The target was an EthD domain-containing protein from an Actinomycetes bacterium. Its binding site lay mostly on β-strands, with a hydrophobic face bordered by charged residues.

Target sequence: MICFLSARRLKPGAFDDFRRAWEPERWPPEAIRAYHLSSPDDENLVVSFGLYEGGLADRERIRDGHGDDAGRLNRIADHVEETLLEGVFEVVEEVEPAGA

Starting minibinder, 87 residues: SERATPDLSDGRRVDLDIRREGDDLFATARADDIEIRLRFRRDPDGSSTLSATVVRPKGSPRDRRLIEALLVVAAAAVAIAVARARQ

Structure prediction before any mutation:
């Protein structure tokens, strides 16, 4: 399972426009769920978090599976004051041994 | 370090811990017998490294929804901590 994570500070009052610009043309079959999180203490801070089946080797194919990603990012940028964090990571599972 | 206990929509309470060690930011989210460990590091070239580990007891059922929820909470906590450090 891999995750695409972004933290952005939006221009004041821009959430609805951001959310509309953020919506992809399509969702690839690997898509599990996506979240937008905001803070009551900083209403312009938005964390976007997407979960996908697959590994890090699949990240470019998964990203391309949303359609015109370059155009989408350009539309998002109109509503963003600053990108604070951006990353892709794989979720690794560790199982505690029984009686090591 | 910062601690919080947010609630999930099913009423389960998450034990959340955030701490900084050098250039690393660690978030640990726990509920029931599952723990998510998230590490964030800003590299000197301006890039970011993120890693996540799910820790659960051997033989315990794999609760995919709880794992997803804990991962979201940990990731949000890291992102918020990064945002606060840049203000």
């Amino acid at each position: 399972m891999i995750c695409f994570l972004s933290a952005r500070r939006l221009k004041p009052g821009a959430f609805d426009d951001f959310r509309r610009a953020w919506e992809p043309e399509r969702w690839p079959p690997e898509a599990i769920r996506a979240y937008h999180l905001s803070s009551p203490d900083d209403e312009n801070l938005v964390v976007s978090f997407g979960l996908y089946e697959g590994g890090l080797a699949d990240r470019e194919r998964i990203r391309d599976g949303h359609g015109d990603d370059a155009g989408r990012l350009n539309r998002i940028a109109d509503h963003v004051e600053e990108t604070l964090l951006e990353g892709v990571f794989e979720v690794v599972e560790e199982v505690e041994p029984a009686g090591a | 370090s910062e601690r919080a206990t947010p609630d999930l929509s099913d009423g389960r309470r998450v034990d959340l811990d955030i701490r900084r060690e050098g250039d690393d930011l660690f978030a640990t989210a726990r509920a029931d017998d599952i723990e998510i460990r998230l590490r964030f590091r800003r590299d000197p070239d301006g890039s970011s490294t993120l890693s996540a580990t799910v820790v659960r007891p051997k033989g315990s059922p794999r609760d995919r929804r709880l794992i997803e929820a804990l991962l979201v909470v940990a990731a949000a906590a890291v992102a918020i901590a990064v945002a606060r450090a840049r203000q």

The binder's fifth strand paired with the target through backbone hydrogen bonds to target V92, E94 and E96, while its helix lay across target L5, V47, F49 and their neighbours. All structures and binding effects here were computed, and confirming them would take experiments. Each mutant was made from the running best and compared with it. Residues belong to the binder unless marked as the target's.

## Mutant 1: A75R

The predicted consequence of A75R for complex formation was a large loss. In the helix, A75 had rested against target L5 and F49, and with arginine there the binder could not be placed reliably. Burying a long, charged side chain on this hydrophobic patch was probably costly.

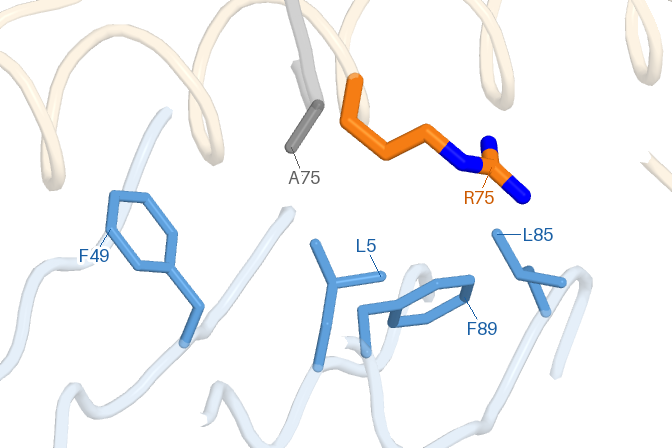
A75R, with the old side chain in gray, the new one in orange, and target L5, F49, L85 and F89 in blue. Here and below, any dashes link polar atoms that lie close in one sampled model; a bond that most other predictions lack is treated as absent in the text.

## Mutant 2: R62L

In the model, R62L appeared to compromise binding. The loop residue R62 had only grazed target E93, yet the mutant had no dependable binding mode. Leucine may have given up a useful attraction to that acidic residue.

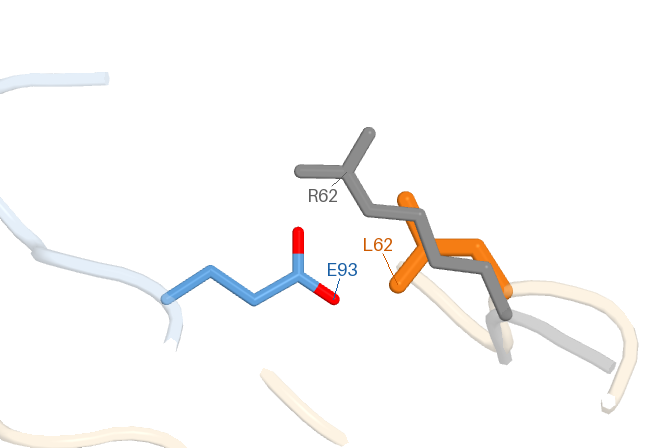
R62L near target E93, with the mutant laid onto the earlier design's pose.

## Mutant 3: V55K

V55K was predicted to leave binding neither tighter nor looser, and was not kept. On the fifth strand, valine had touched target E96, whereas lysine lay against target E94. A salt bridge also appeared between binder R84 and target D41, without evident net benefit.

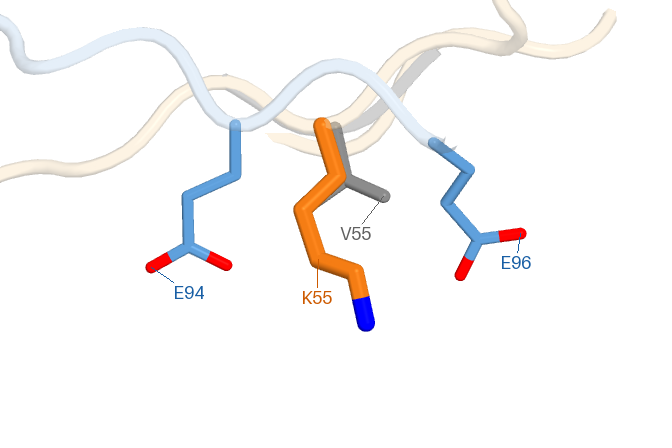
V55K with target E94 and E96.

## Mutant 4: A83I

A83I was expected to render the binder less potent at binding the target. A83, late in the helix, had sat against target L45, and the mutant's placement was uncertain. The branched isoleucine may have needed more room than was available.

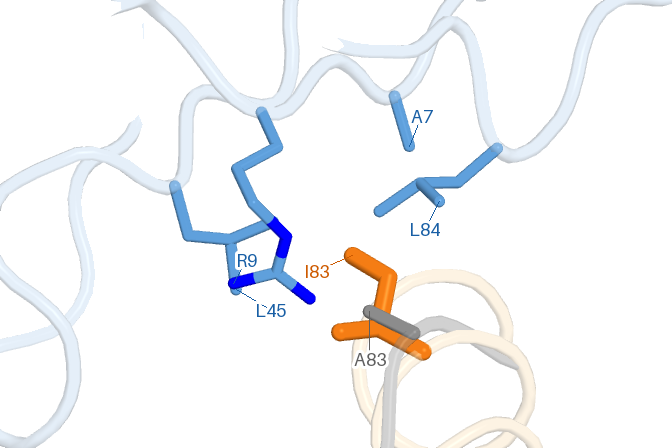
A83I with target A7, R9, L45 and L84.

## Mutant 5: D17E and L38M

Together, D17E and L38M made no appreciable difference to predicted complex formation, and neither was kept. Position 17, on the second strand, had no steady target contact with either side chain. On the fourth strand, methionine met target F89 as leucine had, consistent with one hydrophobic residue standing in for another.

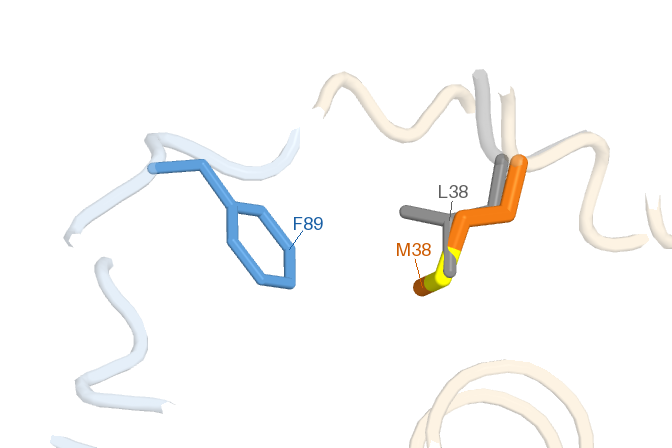
L38M with target F89.

## Mutant 6: F40Q

F40Q appeared to boost modelled binding, and this mutant became the running best. Both phenylalanine and glutamine reached from the fourth strand to target L85, so that contact did not explain the gain. Elsewhere, binder R86 added a hydrogen bond to the backbone of target T83, which may have contributed.

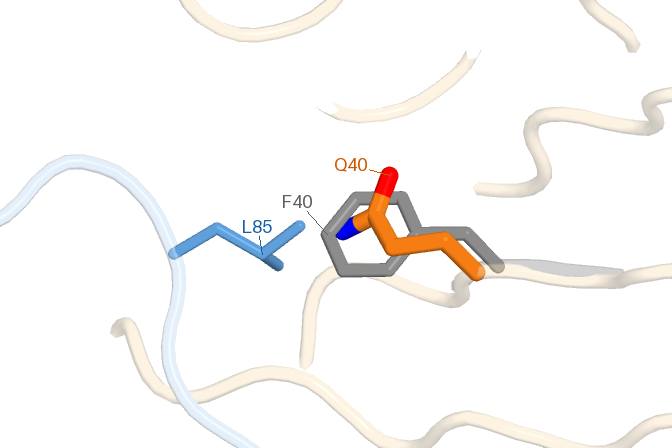
F40Q with target L85.

## Mutant 7: E68Y

E68Y was predicted to make a much looser binder than the running best. From the helix, E68 had formed a salt bridge with target R33 and leaned on target L51. No reliable complex emerged with tyrosine, which removed the complementary charge and added a ring that may have fitted poorly.

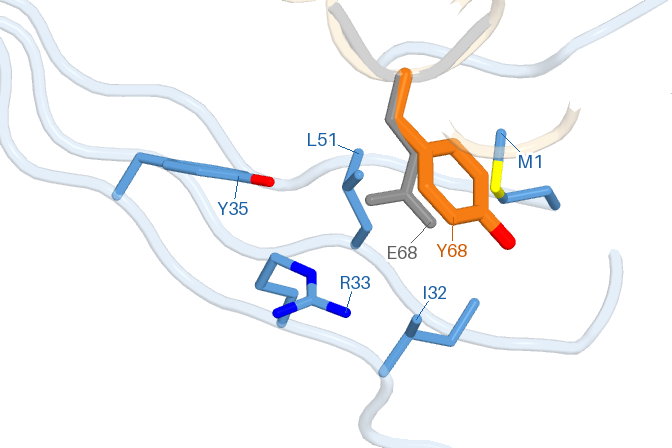
E68Y with target M1, I32, R33, Y35 and L51.

## Mutant 8: V72I and R86Y

V72I with R86Y rendered the binder far less potent in computed binding. In the helix, V72 had nestled among target Y35, L37 and F49, while R86 had made a salt bridge to target E82 and hydrogen bonds to the backbone of target T83 and L84. The mutant's position on the target was unresolved. Crowding at 72 or lost polar contacts at 86 could have been responsible, but the pair left these inseparable.

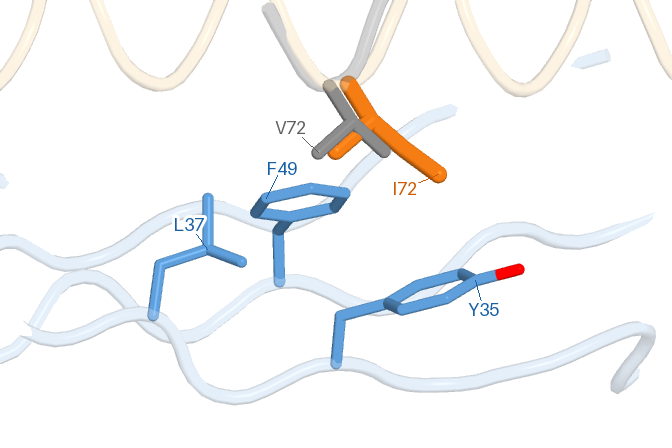
V72I with target Y35, L37 and F49.

## Mutant 9: R65E

For R65E, the predicted effect on complex formation was a gain, and the edit joined F40Q in the running best. R65, in the helix, had held a positive charge near target R33. Glutamate made no lasting target contact, so the likely benefit was relief of that repulsion. Elsewhere, binder V54 gained contact with target E93 and binder V82 with target L84, while binder L71 lost contact with target F49.

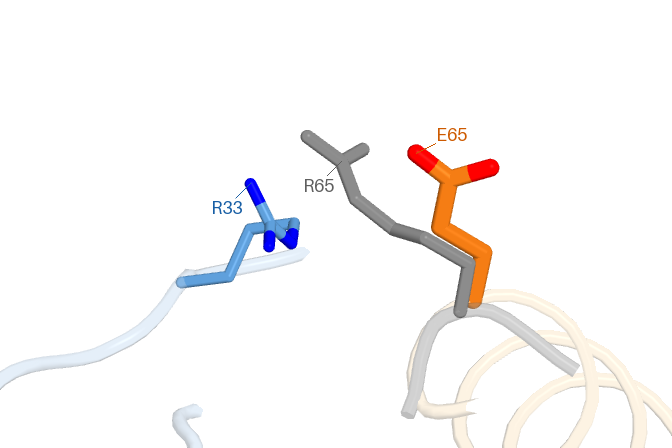
R65E with target R33.

## Mutant 10: A52D and E68Q

A52D with E68Q appeared to compromise modelled binding severely. On the fifth strand, A52 had tucked against target F89 and V91 and shared a backbone hydrogen bond with target V92. E68 had held its salt bridge to target R33 and a hydrogen bond to target Y35. The mutant found no convincing fit, perhaps because one edit buried a charge, the other removed a paired one, or both.

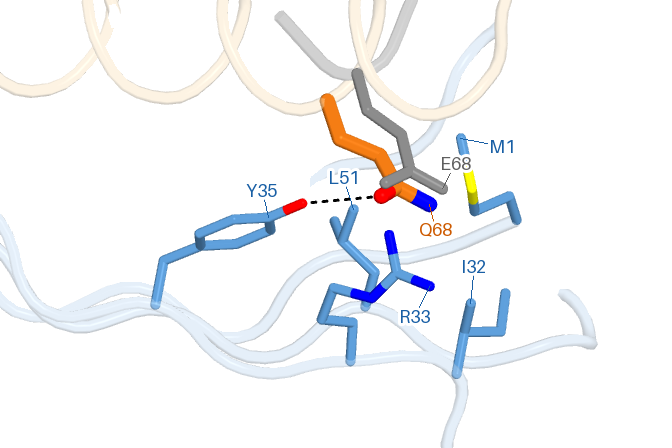
E68Q with target M1, I32, R33, Y35 and L51.

## Mutant 11: A52T

A52T was predicted to loosen binding greatly. Alanine's fit against target F89 and V91 gave way to an ill-defined complex. Threonine generally suits β-strands, so this single edit suggested that the spot had little tolerance for extra bulk or a hydroxyl group.

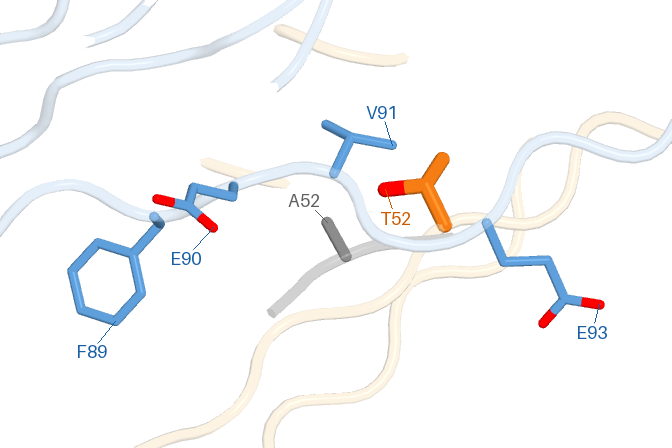
A52T with target F89, E90, V91 and E93.

## Mutant 12: Q87E

Q87E was expected to leave the binder much less potent at binding the target. The C-terminal glutamine had only brushed target R9, whereas glutamate brought a negative charge close to target D42 and was probably repelled. Binder A75 also lost its contact with target L5.

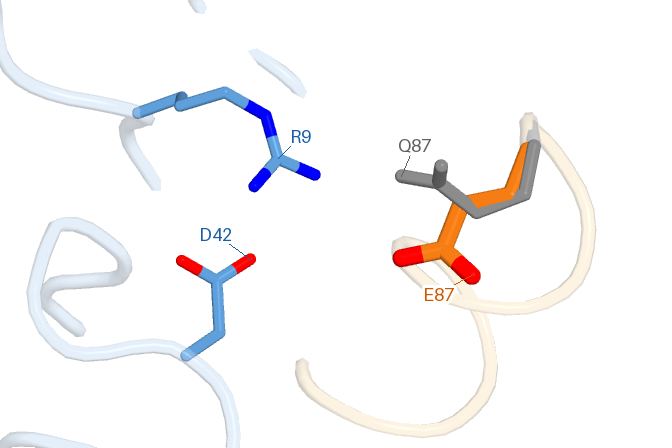
Q87E with target R9 and D42.

## Mutant 13: A52F and T53I

The computed consequence of A52F with T53I was a large loss in complex formation. These strand neighbours had contacted the target at F89 and V91 for position 52, and at E94 for position 53. No trustworthy arrangement remained. Crowding by phenylalanine would agree with the A52T result, although T53I may have shared the blame.

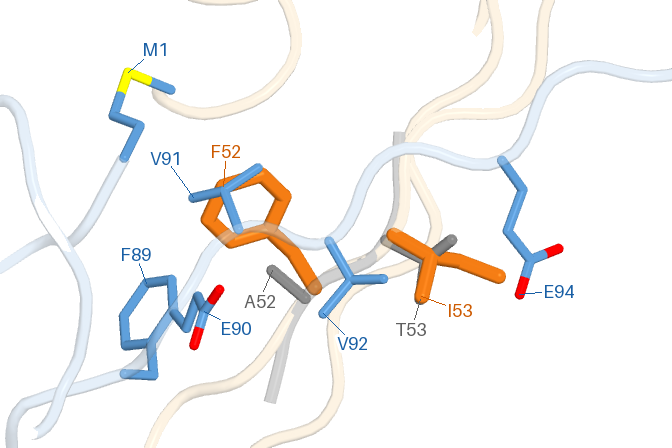
A52F and T53I laid onto the earlier design's pose, with target residues including F89, V91, V92 and E94.

## Mutant 14: V55A

In the model, V55A appeared to weaken binding sharply. Valine had lain against target E96, while alanine scarcely reached target E94, and binder A75 lost contact with target L5. Since lysine had been tolerated here earlier, the position may have needed a side chain larger than alanine, either for contact or to support the strand.

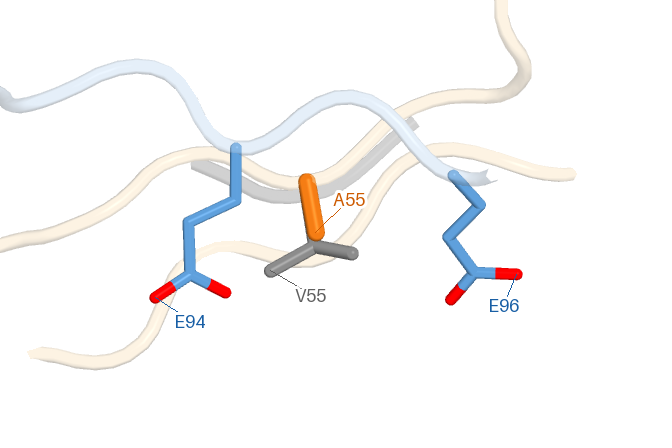
V55A with target E94 and E96.

## Mutant 15: L50F and A75I

L50F with A75I was predicted to make a much tighter binder, and both edits entered the running best. On the fifth strand, phenylalanine kept leucine's contacts with target L5, G87 and F89 and added target L85. In the helix, isoleucine retained alanine's partners, target L5 and F49.

Elsewhere, binder L71 traded target F89 for target L51, and binder V82 traded target L84 for target L85. Binder Q87 gained a hydrogen bond to target D42, and binder V54 lost contact with target V91. The larger nonpolar side chains probably filled the space over target L5 more fully, without the charge that A75R had introduced, but neither edit could be credited alone.

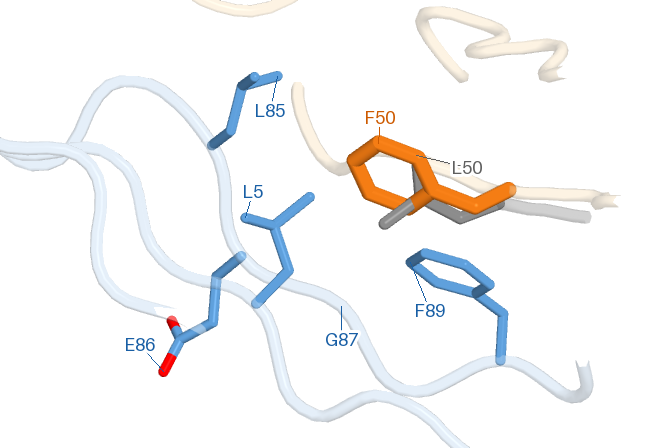
L50F with target L5, L85, E86, G87 and F89.

## Mutant 16: A52W and R56V

A52W with R56V rendered the binder far less potent in predicted binding. A52 had fitted against target F89 and V91, and R56, farther along the strand, had made a salt bridge with target E93 and backbone hydrogen bonds with target E94 and E96. The mutant could not be positioned with confidence. Tryptophan plausibly crowded the strand pairing and valine could not supply the salt bridge, though their separate costs were unknown.

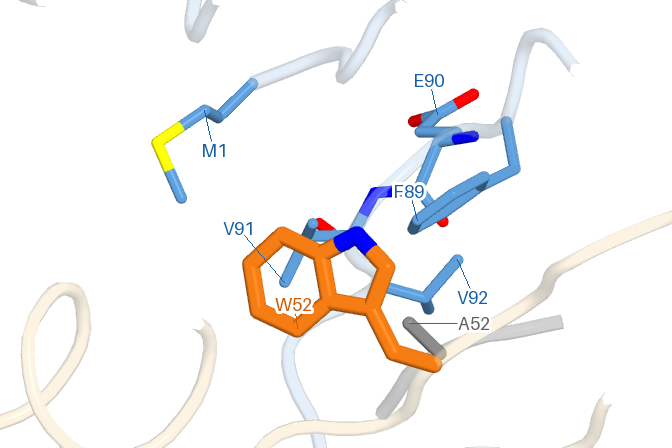
A52W laid onto the earlier design's pose, with target M1, F89, E90, V91 and V92.

## Mutant 17: A79E

The modelled effect of A79E on complex formation was a heavy loss. A79 had faced target V47 from the helix, and the mutant had no clear binding mode. As with A75R, a larger, charged side chain probably suited the hydrophobic face poorly.

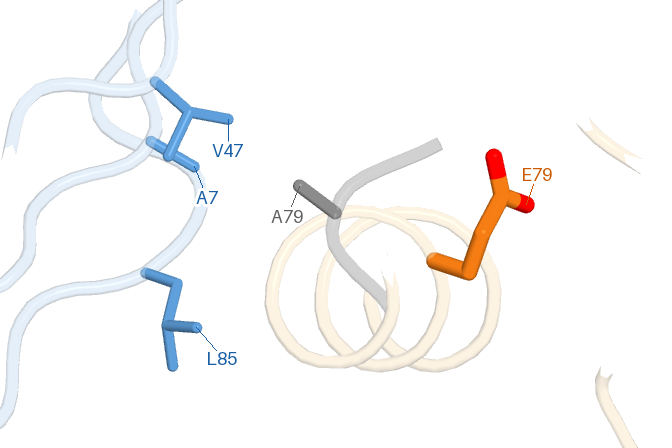
A79E with target A7, V47 and L85.

## Mutant 18: A52K and A79W

A52K with A79W appeared to compromise computed binding badly. The first alanine had met target F89 and V91 and the second target V47, and no well-defined complex survived their replacement. Either large side chain could have held the surfaces apart, and lysine also brought charge to a nonpolar spot.

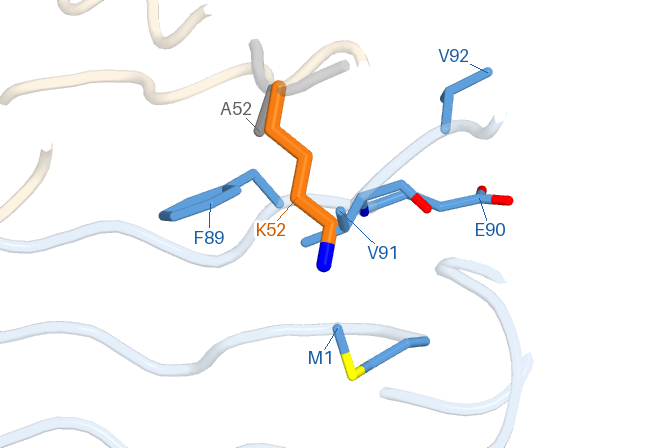
A52K laid onto the earlier design's pose, with target M1, F89, E90, V91 and V92.

## The resulting design

The overall best was mutant 15, which carried F40Q, L50F, R65E and A75I. It was predicted to bind far better than the starting design, and its interface was modelled with confidence.

Final sequence: SERATPDLSDGRRVDLDIRREGDDLFATARADDIEIRLRQRRDPDGSSTFSATVVRPKGSPRDRELIEALLVVAIAAVAIAVARARQ

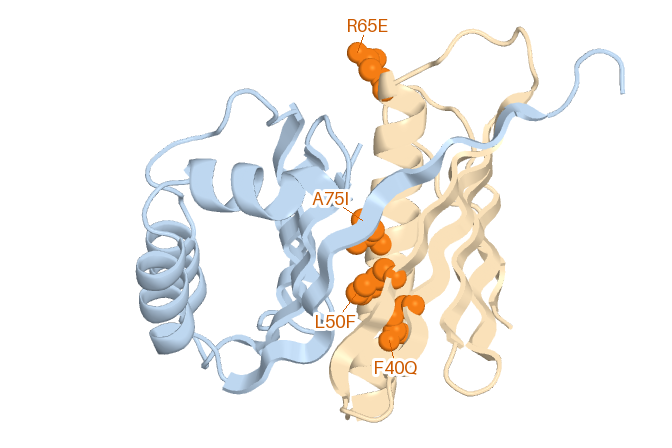
The whole final complex, with the target in pale blue, the binder in pale orange, and the side chains that differ from the start as orange spheres.

## What the target favored

The predictions favored a binder that paired its fifth strand with the target backbone, through A52, V54, R56 and the adjoining K58, and covered the hydrophobic face with nonpolar side chains of suitable size. Added bulk was favored around target L5, where F50 and I75 came as a pair. Alanine remained preferred at binder positions 52, 79 and 83, facing target F89 and V91, V47, and L45 respectively. Binder V72 covered target Y35, L37 and F49. Position 38 accepted leucine or methionine, position 55 accepted valine or lysine but not alanine, and position 40 did better with glutamine than phenylalanine.

Around that core, the predictions favored complementary charges, most clearly binder E68 opposite target R33. The final model also paired binder R37 with target E94, binder R56 and R62 with target E93, and binder R86 with target E82. They argued against putting charge on the hydrophobic face at 75 or 79, enlarging the alanines at 52, 79 or 83, and placing like charges together, as with arginine at 65 near target R33 or glutamate at 87 near target D42.